The target is an ArsR family transcriptional regulator from Chloroflexota, possibly a single domain of the full protein. Its binding site is almost entirely helical, running along an extended stretch near the N terminus and onto a later helix with exposed aromatic side chains.

Target sequence: MNNERQAAQARTQRLKRLREEHSETVARTQELLKAQKALRRQLCQPMRDNPKTIPELAEATGIPAGEVLWHITAMKKYDLVEEVGMCGEYYLYQRREEKKL

Starting binder, a 94-residue minibinder: MLEEIKKELAELEKEYKELEEVIGSDSELLEEIRDYLDDIKEMLAIVKLMKRIGAKEDEEIFPSQPNPWEYIKEMKNLIKLIKKIIKELKEEKQ

This is the structural model for those sequences.
Amino acid sequence: MNNERQAAQARTQRLKRLREEHSETVARTQELLKAQKALRRQLCQPMRDNPKTIPELAEATGIPAGEVLWHITAMKKYDLVEEVGMCGEYYLYQRREEKKL
Amino acid sequence: MLEEIKKELAELEKEYKELEEVIGSDSELLEEIRDYLDDIKEMLAIVKLMKRIGAKEDEEIFPSQPNPWEYIKEMKNLIKLIKKIIKELKEEKQ
């Protein structure tokens, strides 16, 4: 009992030091990925009811159209979004069901 | 540089699987390693897309987005952290 508890405490202390030594890395990683997920969720919200063009998504979100295009292109590559028609000279984009990864 | 990260990620995935078989799926350390590996995979995917549109590693394409080298830096730092955690797990078994 005591030896097993001492070993567990020693492991816990070494891991705590490792986490502290790398805490900036862990925090920065979480910030980078959380911001990306939030932005993509923000883009998906306007498409929930009907398909949207890039200018419509930019207007709805306040995100510049060029950046919207970049994100939509990324989401299309990963099958999160699809092109479903055209409105004038712009493609209409629609959200596919989210895949769990 | 991305190829090095891809190679290191593949090696860490293999080590993770080997450790999971020996230690079991209830380890909080293995869950933590799994989370960091998944974060690296996600960042790698982001950087690969940035490079497809011509972004240089230190080039800011969008003011609201980190540039590719910021992701690369964090991926490298996470890989170092994972390696240290794996080393602690292996030394514990000795």

Nothing here is measured in a lab: the structures are computed, and each effect is judged from a prediction of the interface.

The binder meets the target with its second and third helices and the loop between them. Each design adds mutations to the running best, initially the starting binder. Residues belong to the binder unless marked as the target's.

Design 1 is I46G/R52K/E74Y/K84H. I46 rests against target Q36, R52 sits near the like-charged target K77, E74 touches target R28 and L32, and K84 lies against target L18 and H22. Given these mutations, the variant is expected to fall far short of the running best in binding. No reliable binding arrangement emerges, so there are no new contacts to read. Glycine removes a packing side chain and tends to destabilize helices, making it one plausible culprit.

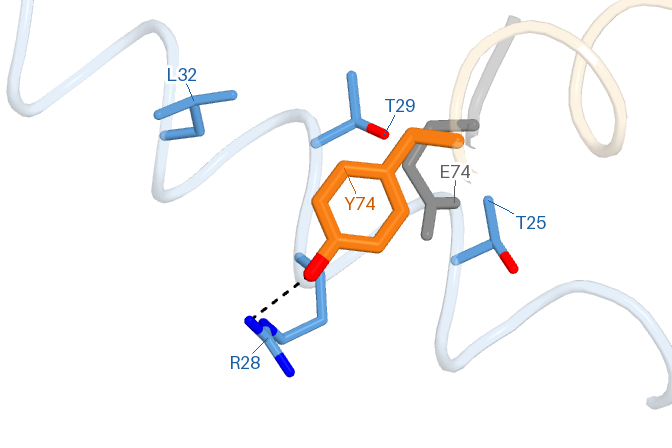
E74Y beside target T25, R28, T29 and L32, with the old side chain gray, the new one orange and target residues blue. The close-ups each come from a single predicted structure, whose polar contacts are dashed; the discussion ignores those that don't recur across predictions.

Design 2 is A45L/V47A/F62R/L81Y. A45 grazes target Y78, V47 has no lasting contact, F62 covers target G66, E67 and W70, and L81 touches target H22. The variant is predicted to bind more strongly and becomes the running best. L45 reaches target K77 and Y78, and Y81 spreads across target L18, R19, H22 and V26, while A47 and R62 hold no contact. The larger side chains at 45 and 81 probably bury enough surface to outweigh losing the phenylalanine.

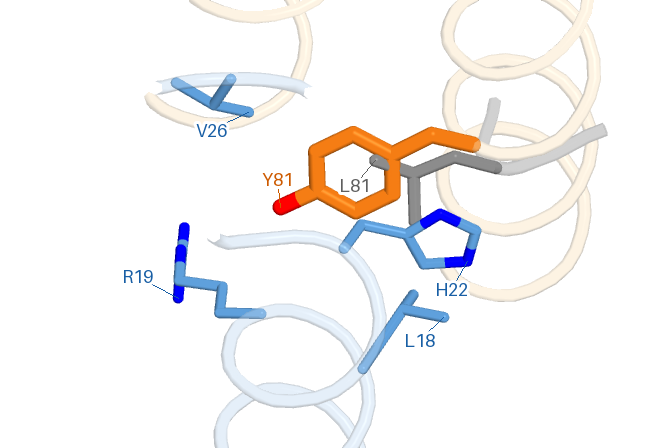
L81Y with target L18, R19, H22 and V26.

Design 3 is M50F/S64Q. M50 leans on target W70, and S64, in the loop, hydrogen bonds to target E67. Swap these in and the binder is expected to bind about like the running best, which stays. F50 only brushes target Q36 and Q64 finds no stable partner, but D39 gains a hydrogen bond to target Q30, which may offset the losses.

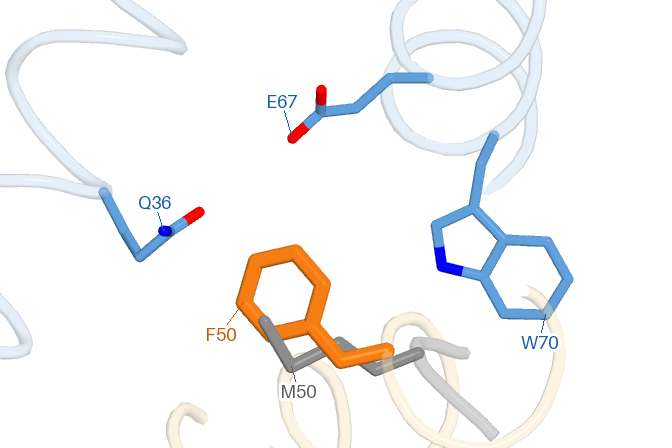
M50F with target Q36, E67 and W70.

Design 4 is E32D/E42I/N77M/K84Y. E32 forms a salt bridge with target R19, E42 bridges to target R40 and touches target L33, and N77 touches target T25. K84 contacts target L18, E21 and H22. The prediction flags a large loss of affinity, and the model cannot place the binder with confidence. Three salt bridges are shortened or stripped of a charge at once, which could explain it.

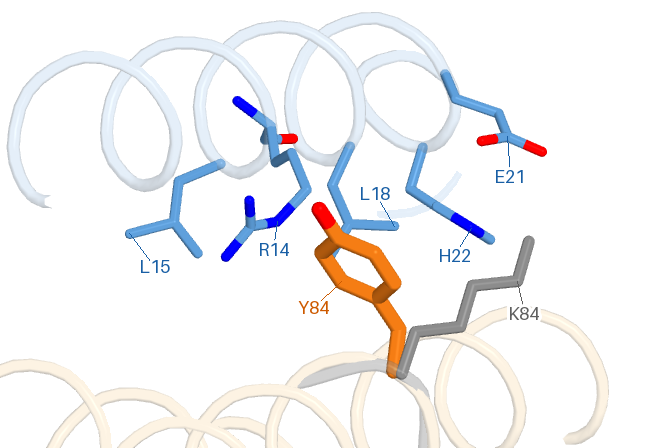
K84Y laid onto the earlier design's pose, with target R14, L15, L18, E21 and H22.

Design 5 is R62F/E74L. R62 has no lasting contact, and E74 forms a salt bridge with target R28. With both included, the binder is predicted to outbind the running best and takes its place. The restored F62 again covers target G66, E67 and W70, while L74 lies against target T25 and R28. Aromatic packing on the tryptophan probably helps, and leucine can use the hydrocarbon part of an arginine, though the two effects cannot be separated.

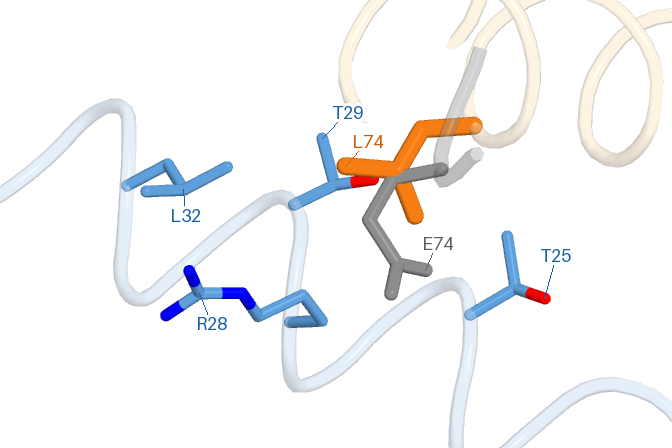
E74L with target T25, R28, T29 and L32.

Design 6 is M50I/P63N. M50 rests on target W70, and P63 just grazes target E67. The variant is expected to bind far more weakly than the running best. The binder shifts on the target: I50 now touches target L33, N63 loses contact, and E42 loses its salt bridge to target R40. A branched side chain at 50, or a loop freed from proline's restraint, may unsettle the fit.

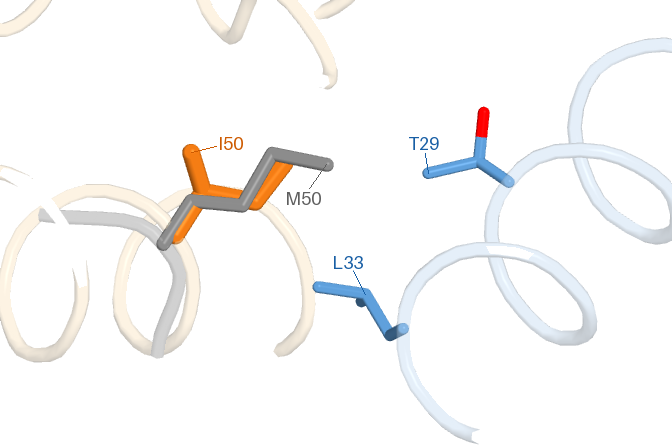
M50I with target T29 and L33, the old binder laid onto the new pose.

Design 7 is D39F/S64Q. D39 lies against target T29 and L33, and S64 hydrogen bonds to target E67. Modelled binding is stronger, and this becomes the running best. F39 contacts target T29, L32 and L33, a largely nonpolar patch that should suit a ring better than a carboxylate. Q64 touches target L39 and E67, with a backbone hydrogen bond to the latter. Elsewhere, D35 gains a salt bridge to target K37 and Y36 a hydrogen bond to target Q30. Q64 made no lasting contact in design 3, so its value seems to depend on its surroundings.

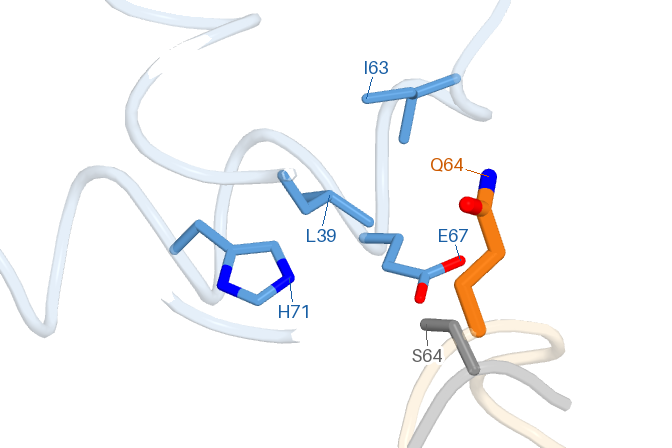
S64Q with target L39, I63, E67 and H71.

Design 8 is E42H/P63A/K84S/E92D. E42 now hydrogen bonds to target Q36 and Y78 and bridges to target R40. P63 grazes target E67, K84 contacts target L18 and H22, and E92 pairs with target R11. Swap these in and the predicted result is a weaker binder. A63 gains a backbone hydrogen bond to target E67, and D92 keeps its salt bridge. However, H42 loses target R40 and S84 no longer reaches target H22, the likelier costs.

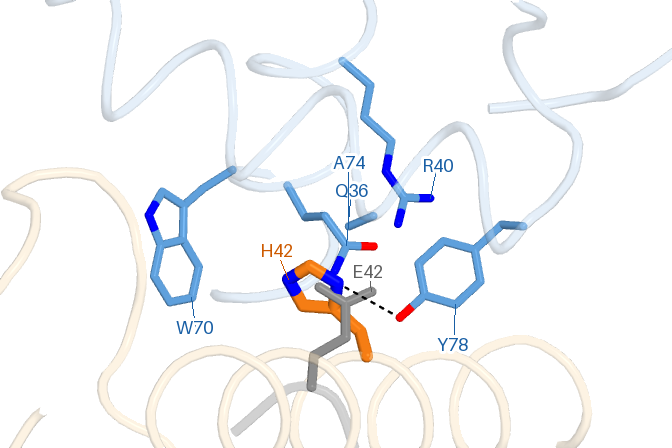
E42H with target Q36, R40, W70, A74 and Y78.

Design 9 is E42D/M50F. E42 holds target Q36, R40 and Y78, while M50 has no regular contact in this running best. The prediction points to a large drop in affinity. D42 keeps the polar bonds but no longer packs against target Y78, and F50 stays off the target. L45 also leaves target W70. The shorter acid may pull the helix out of position, or the ring may disturb the binder's own packing.

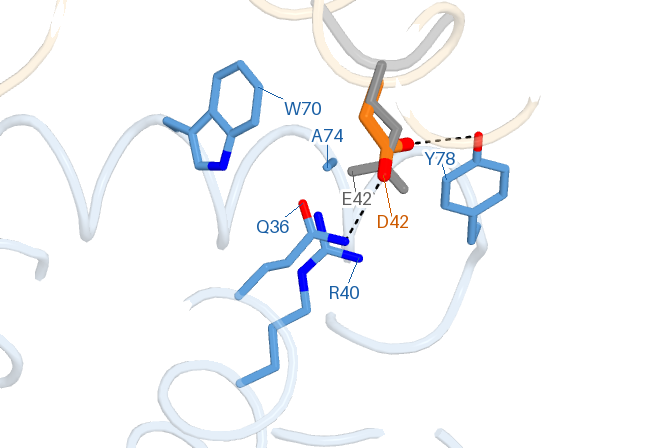
E42D with target Q36, R40, W70, A74 and Y78, the old binder laid onto the new pose.

Design 10 is L49W/F62L/Q64L/K84R. L49 and F62 both rest on target W70, Q64 contacts target L39 and E67, and K84 contacts target L18 and H22. With these mutations, the binder is expected to underperform the running best. L62 and L64 keep the same partners, and R84 adds a salt bridge to target E21, but W49 loses target W70. Tryptophan may be too bulky to sit where leucine does.

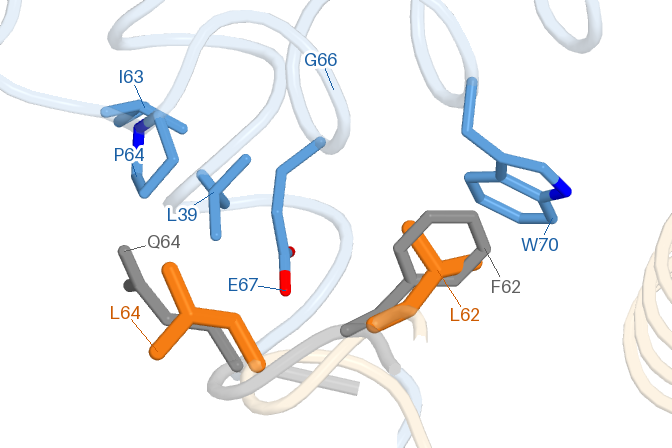
Q64L and F62L with target L39, I63, P64, G66, E67 and W70.

Design 11 is M50F/K84Q. M50 is off the target, and K84 lies against target L18 and H22, hydrogen bonding to the histidine. The variant is expected to fall well short of the running best. F50 makes no contact, and Q84 keeps the hydrogen bond but loses packing on target H22. D35 also loses its salt bridge to target K37. These modest changes do not fully explain so large a drop.

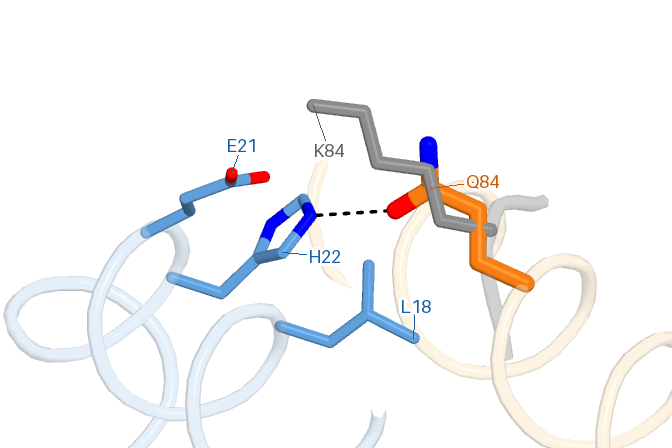
K84Q with target L18, E21 and H22.

Design 12 is D35M/N77Q. D35 pairs with target K37, and N77 touches target T25. Predicted binding is much weaker than for the running best. Q77 keeps its partner, but M35 trades the salt bridge for packing on target L33, and neighboring Y36 loses target Q30 and L33. The aspartate probably helps position this part of the second helix.

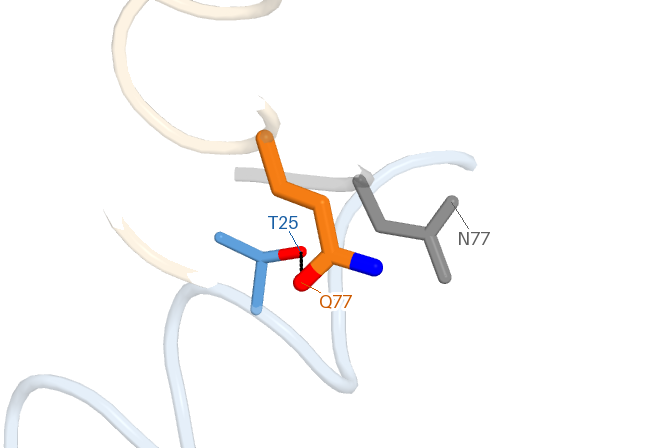
N77Q with target T25.

Design 13 is L49E/N77Q. L49 sits against target W70, and N77 against target T25. Swap these in and the binder is predicted to end up weaker. Q77 again keeps its contact, while E49 only skims the tryptophan, plausibly because a carboxylate is a poor cover for that ring. Since Q77 appears in both this design and the previous one, it may also carry a cost.

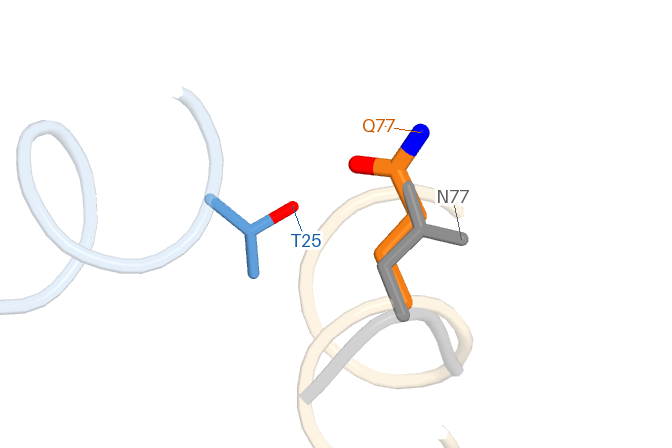
N77Q beside target T25.

Design 14 is M43Q/L45D. M43 has no lasting contact, and L45 rests on target W70. The prediction suggests essentially unchanged affinity, so the running best stays. Q43 remains off the target, while D45 still touches target W70 and adds a salt bridge to target K77. That charge pair may compensate for the smaller nonpolar surface and a few lost loop contacts.

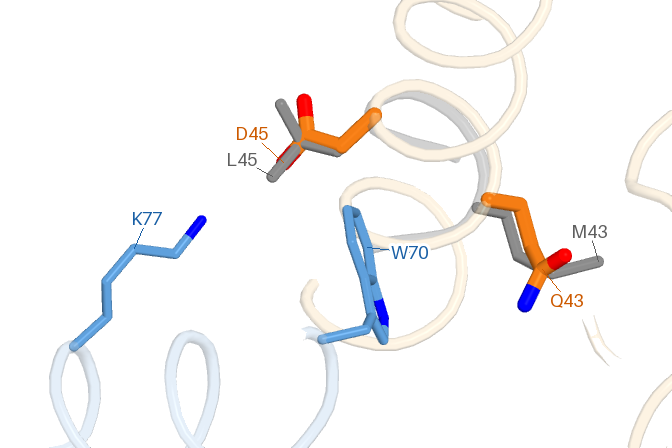
L45D and M43Q with target W70 and K77.

Design 15 is Y36L/E92M. Y36 covers target T29, Q30 and L33, hydrogen bonding to the glutamine, and E92 pairs with target R11. With these included, the binder is expected to trail the running best by a wide margin. L36 touches only target V26 and T29, and M92 meets the arginine without a salt bridge. F39 also loses target L33. Leucine lacks tyrosine's reach and hydroxyl, and the lost charge at 92 may add to the damage.

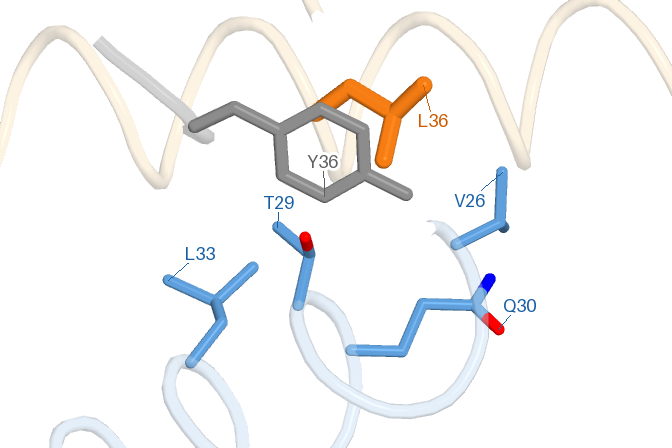
Y36L with target V26, T29, Q30 and L33.

Design 16 is E42D/K84Q. E42 engages target Q36, R40 and Y78, and K84 engages target L18 and H22. The variant is expected to bind far less well than the running best. D42 keeps target Q36 and R40 but loses target Y78, and Q84 again gives up packing on target H22. Both mutations have appeared in other large predicted losses, suggesting that side-chain reach matters, though neither is tested alone.

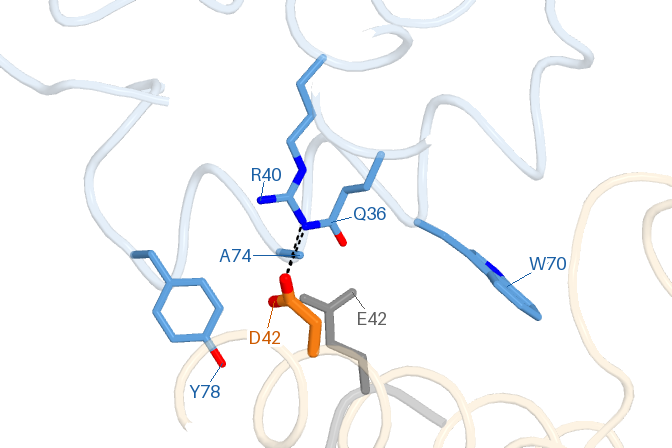
E42D with target Q36, R40, W70, A74 and Y78.

Design 17 is E60L/Q65G/W69E/E92Q. E60 and W69 make no regular target contact. Q65 touches target E67 and H71, with a backbone hydrogen bond to the glutamate, and E92 pairs with target R11. The variant is predicted to bind less strongly. L60 and E69 stay off the target, G65 loses its contacts, and Q92 touches the arginine without a salt bridge. A more flexible loop and a missing charge pair are both plausible causes.

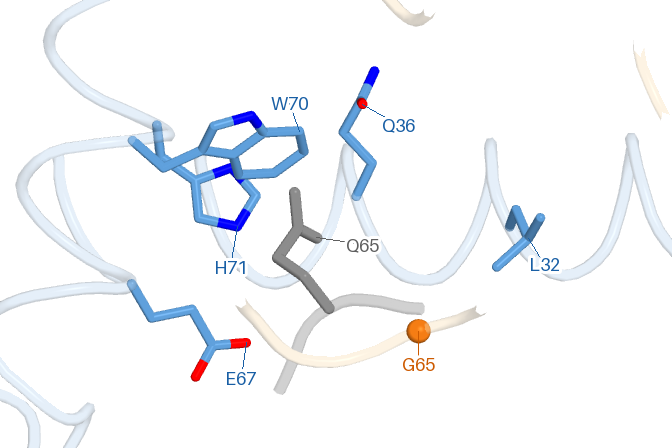
Q65G with target L32, Q36, E67, W70 and H71.

Design 18 is L45D/M50F. L45 lies on target W70, and M50 has no stable contact. Swap these in and predicted binding weakens. D45 again touches target W70 and bridges to target K77, while F50 touches nothing on the target, and D35, Y36 and D38 lose contacts. Because L45D was tolerated in design 14, suspicion falls on F50, perhaps acting through the binder's own packing.

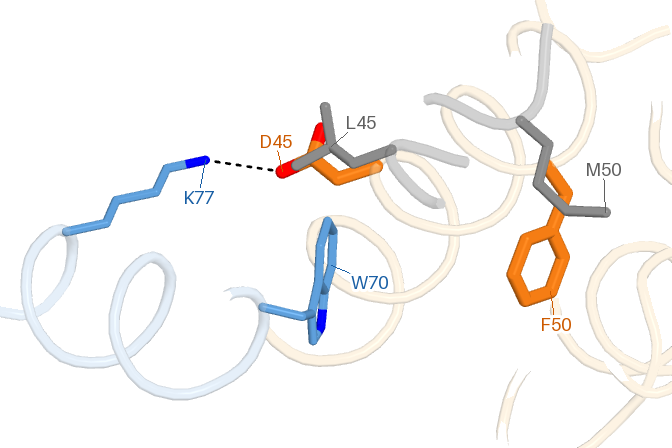
L45D and M50F with target W70 and K77.

The best overall is design 7, which is predicted to bind far better than the start, with a confidently modelled interface. It carries D39F/A45L/V47A/S64Q/E74L/L81Y, with F62 restored.

Final sequence: MLEEIKKELAELEKEYKELEEVIGSDSELLEEIRDYLDFIKEMLLIAKLMKRIGAKEDEEIFPQQPNPWEYIKLMKNLIKYIKKIIKELKEEKQ

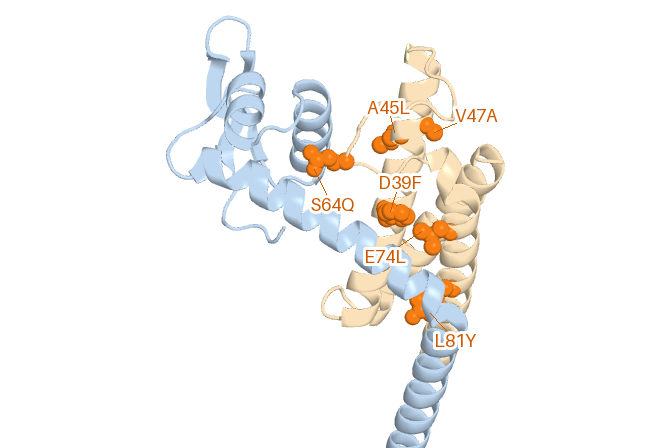
The final complex, with the target pale blue, the binder pale orange and side chains that differ from the start as orange spheres.

The mutations always come in groups, so advice on single positions is an inference. Along the target's long helical stretch, the predictions favor broad side chains: F39 on target T29, L32 and L33, Y36 reaching target Q30, Y81 across target L18, R19, H22 and V26, and L74 beside target T25 and R28. Target W70 is best met by the nonpolar I46, L49 and F62, while position 45 appears to accept leucine or an aspartate paired with target K77. In the loop, the predictions favor keeping P63, with Q64 and Q65 against target E67.

They also favor acids opposite the target's positive charges: E32 at target R19, D35 at target K37, E88 at target R14, E92 at target R11, and the full length of E42 among target Q36, R40 and Y78. Lysine is the best-supported choice at 84, against target L18 and H22. The changes they discourage are shortening E42, removing those charges, placing glycine at 46 or 65, putting tryptophan or glutamate at 49, and replacing M50, even though it makes no lasting target contact in the final complex.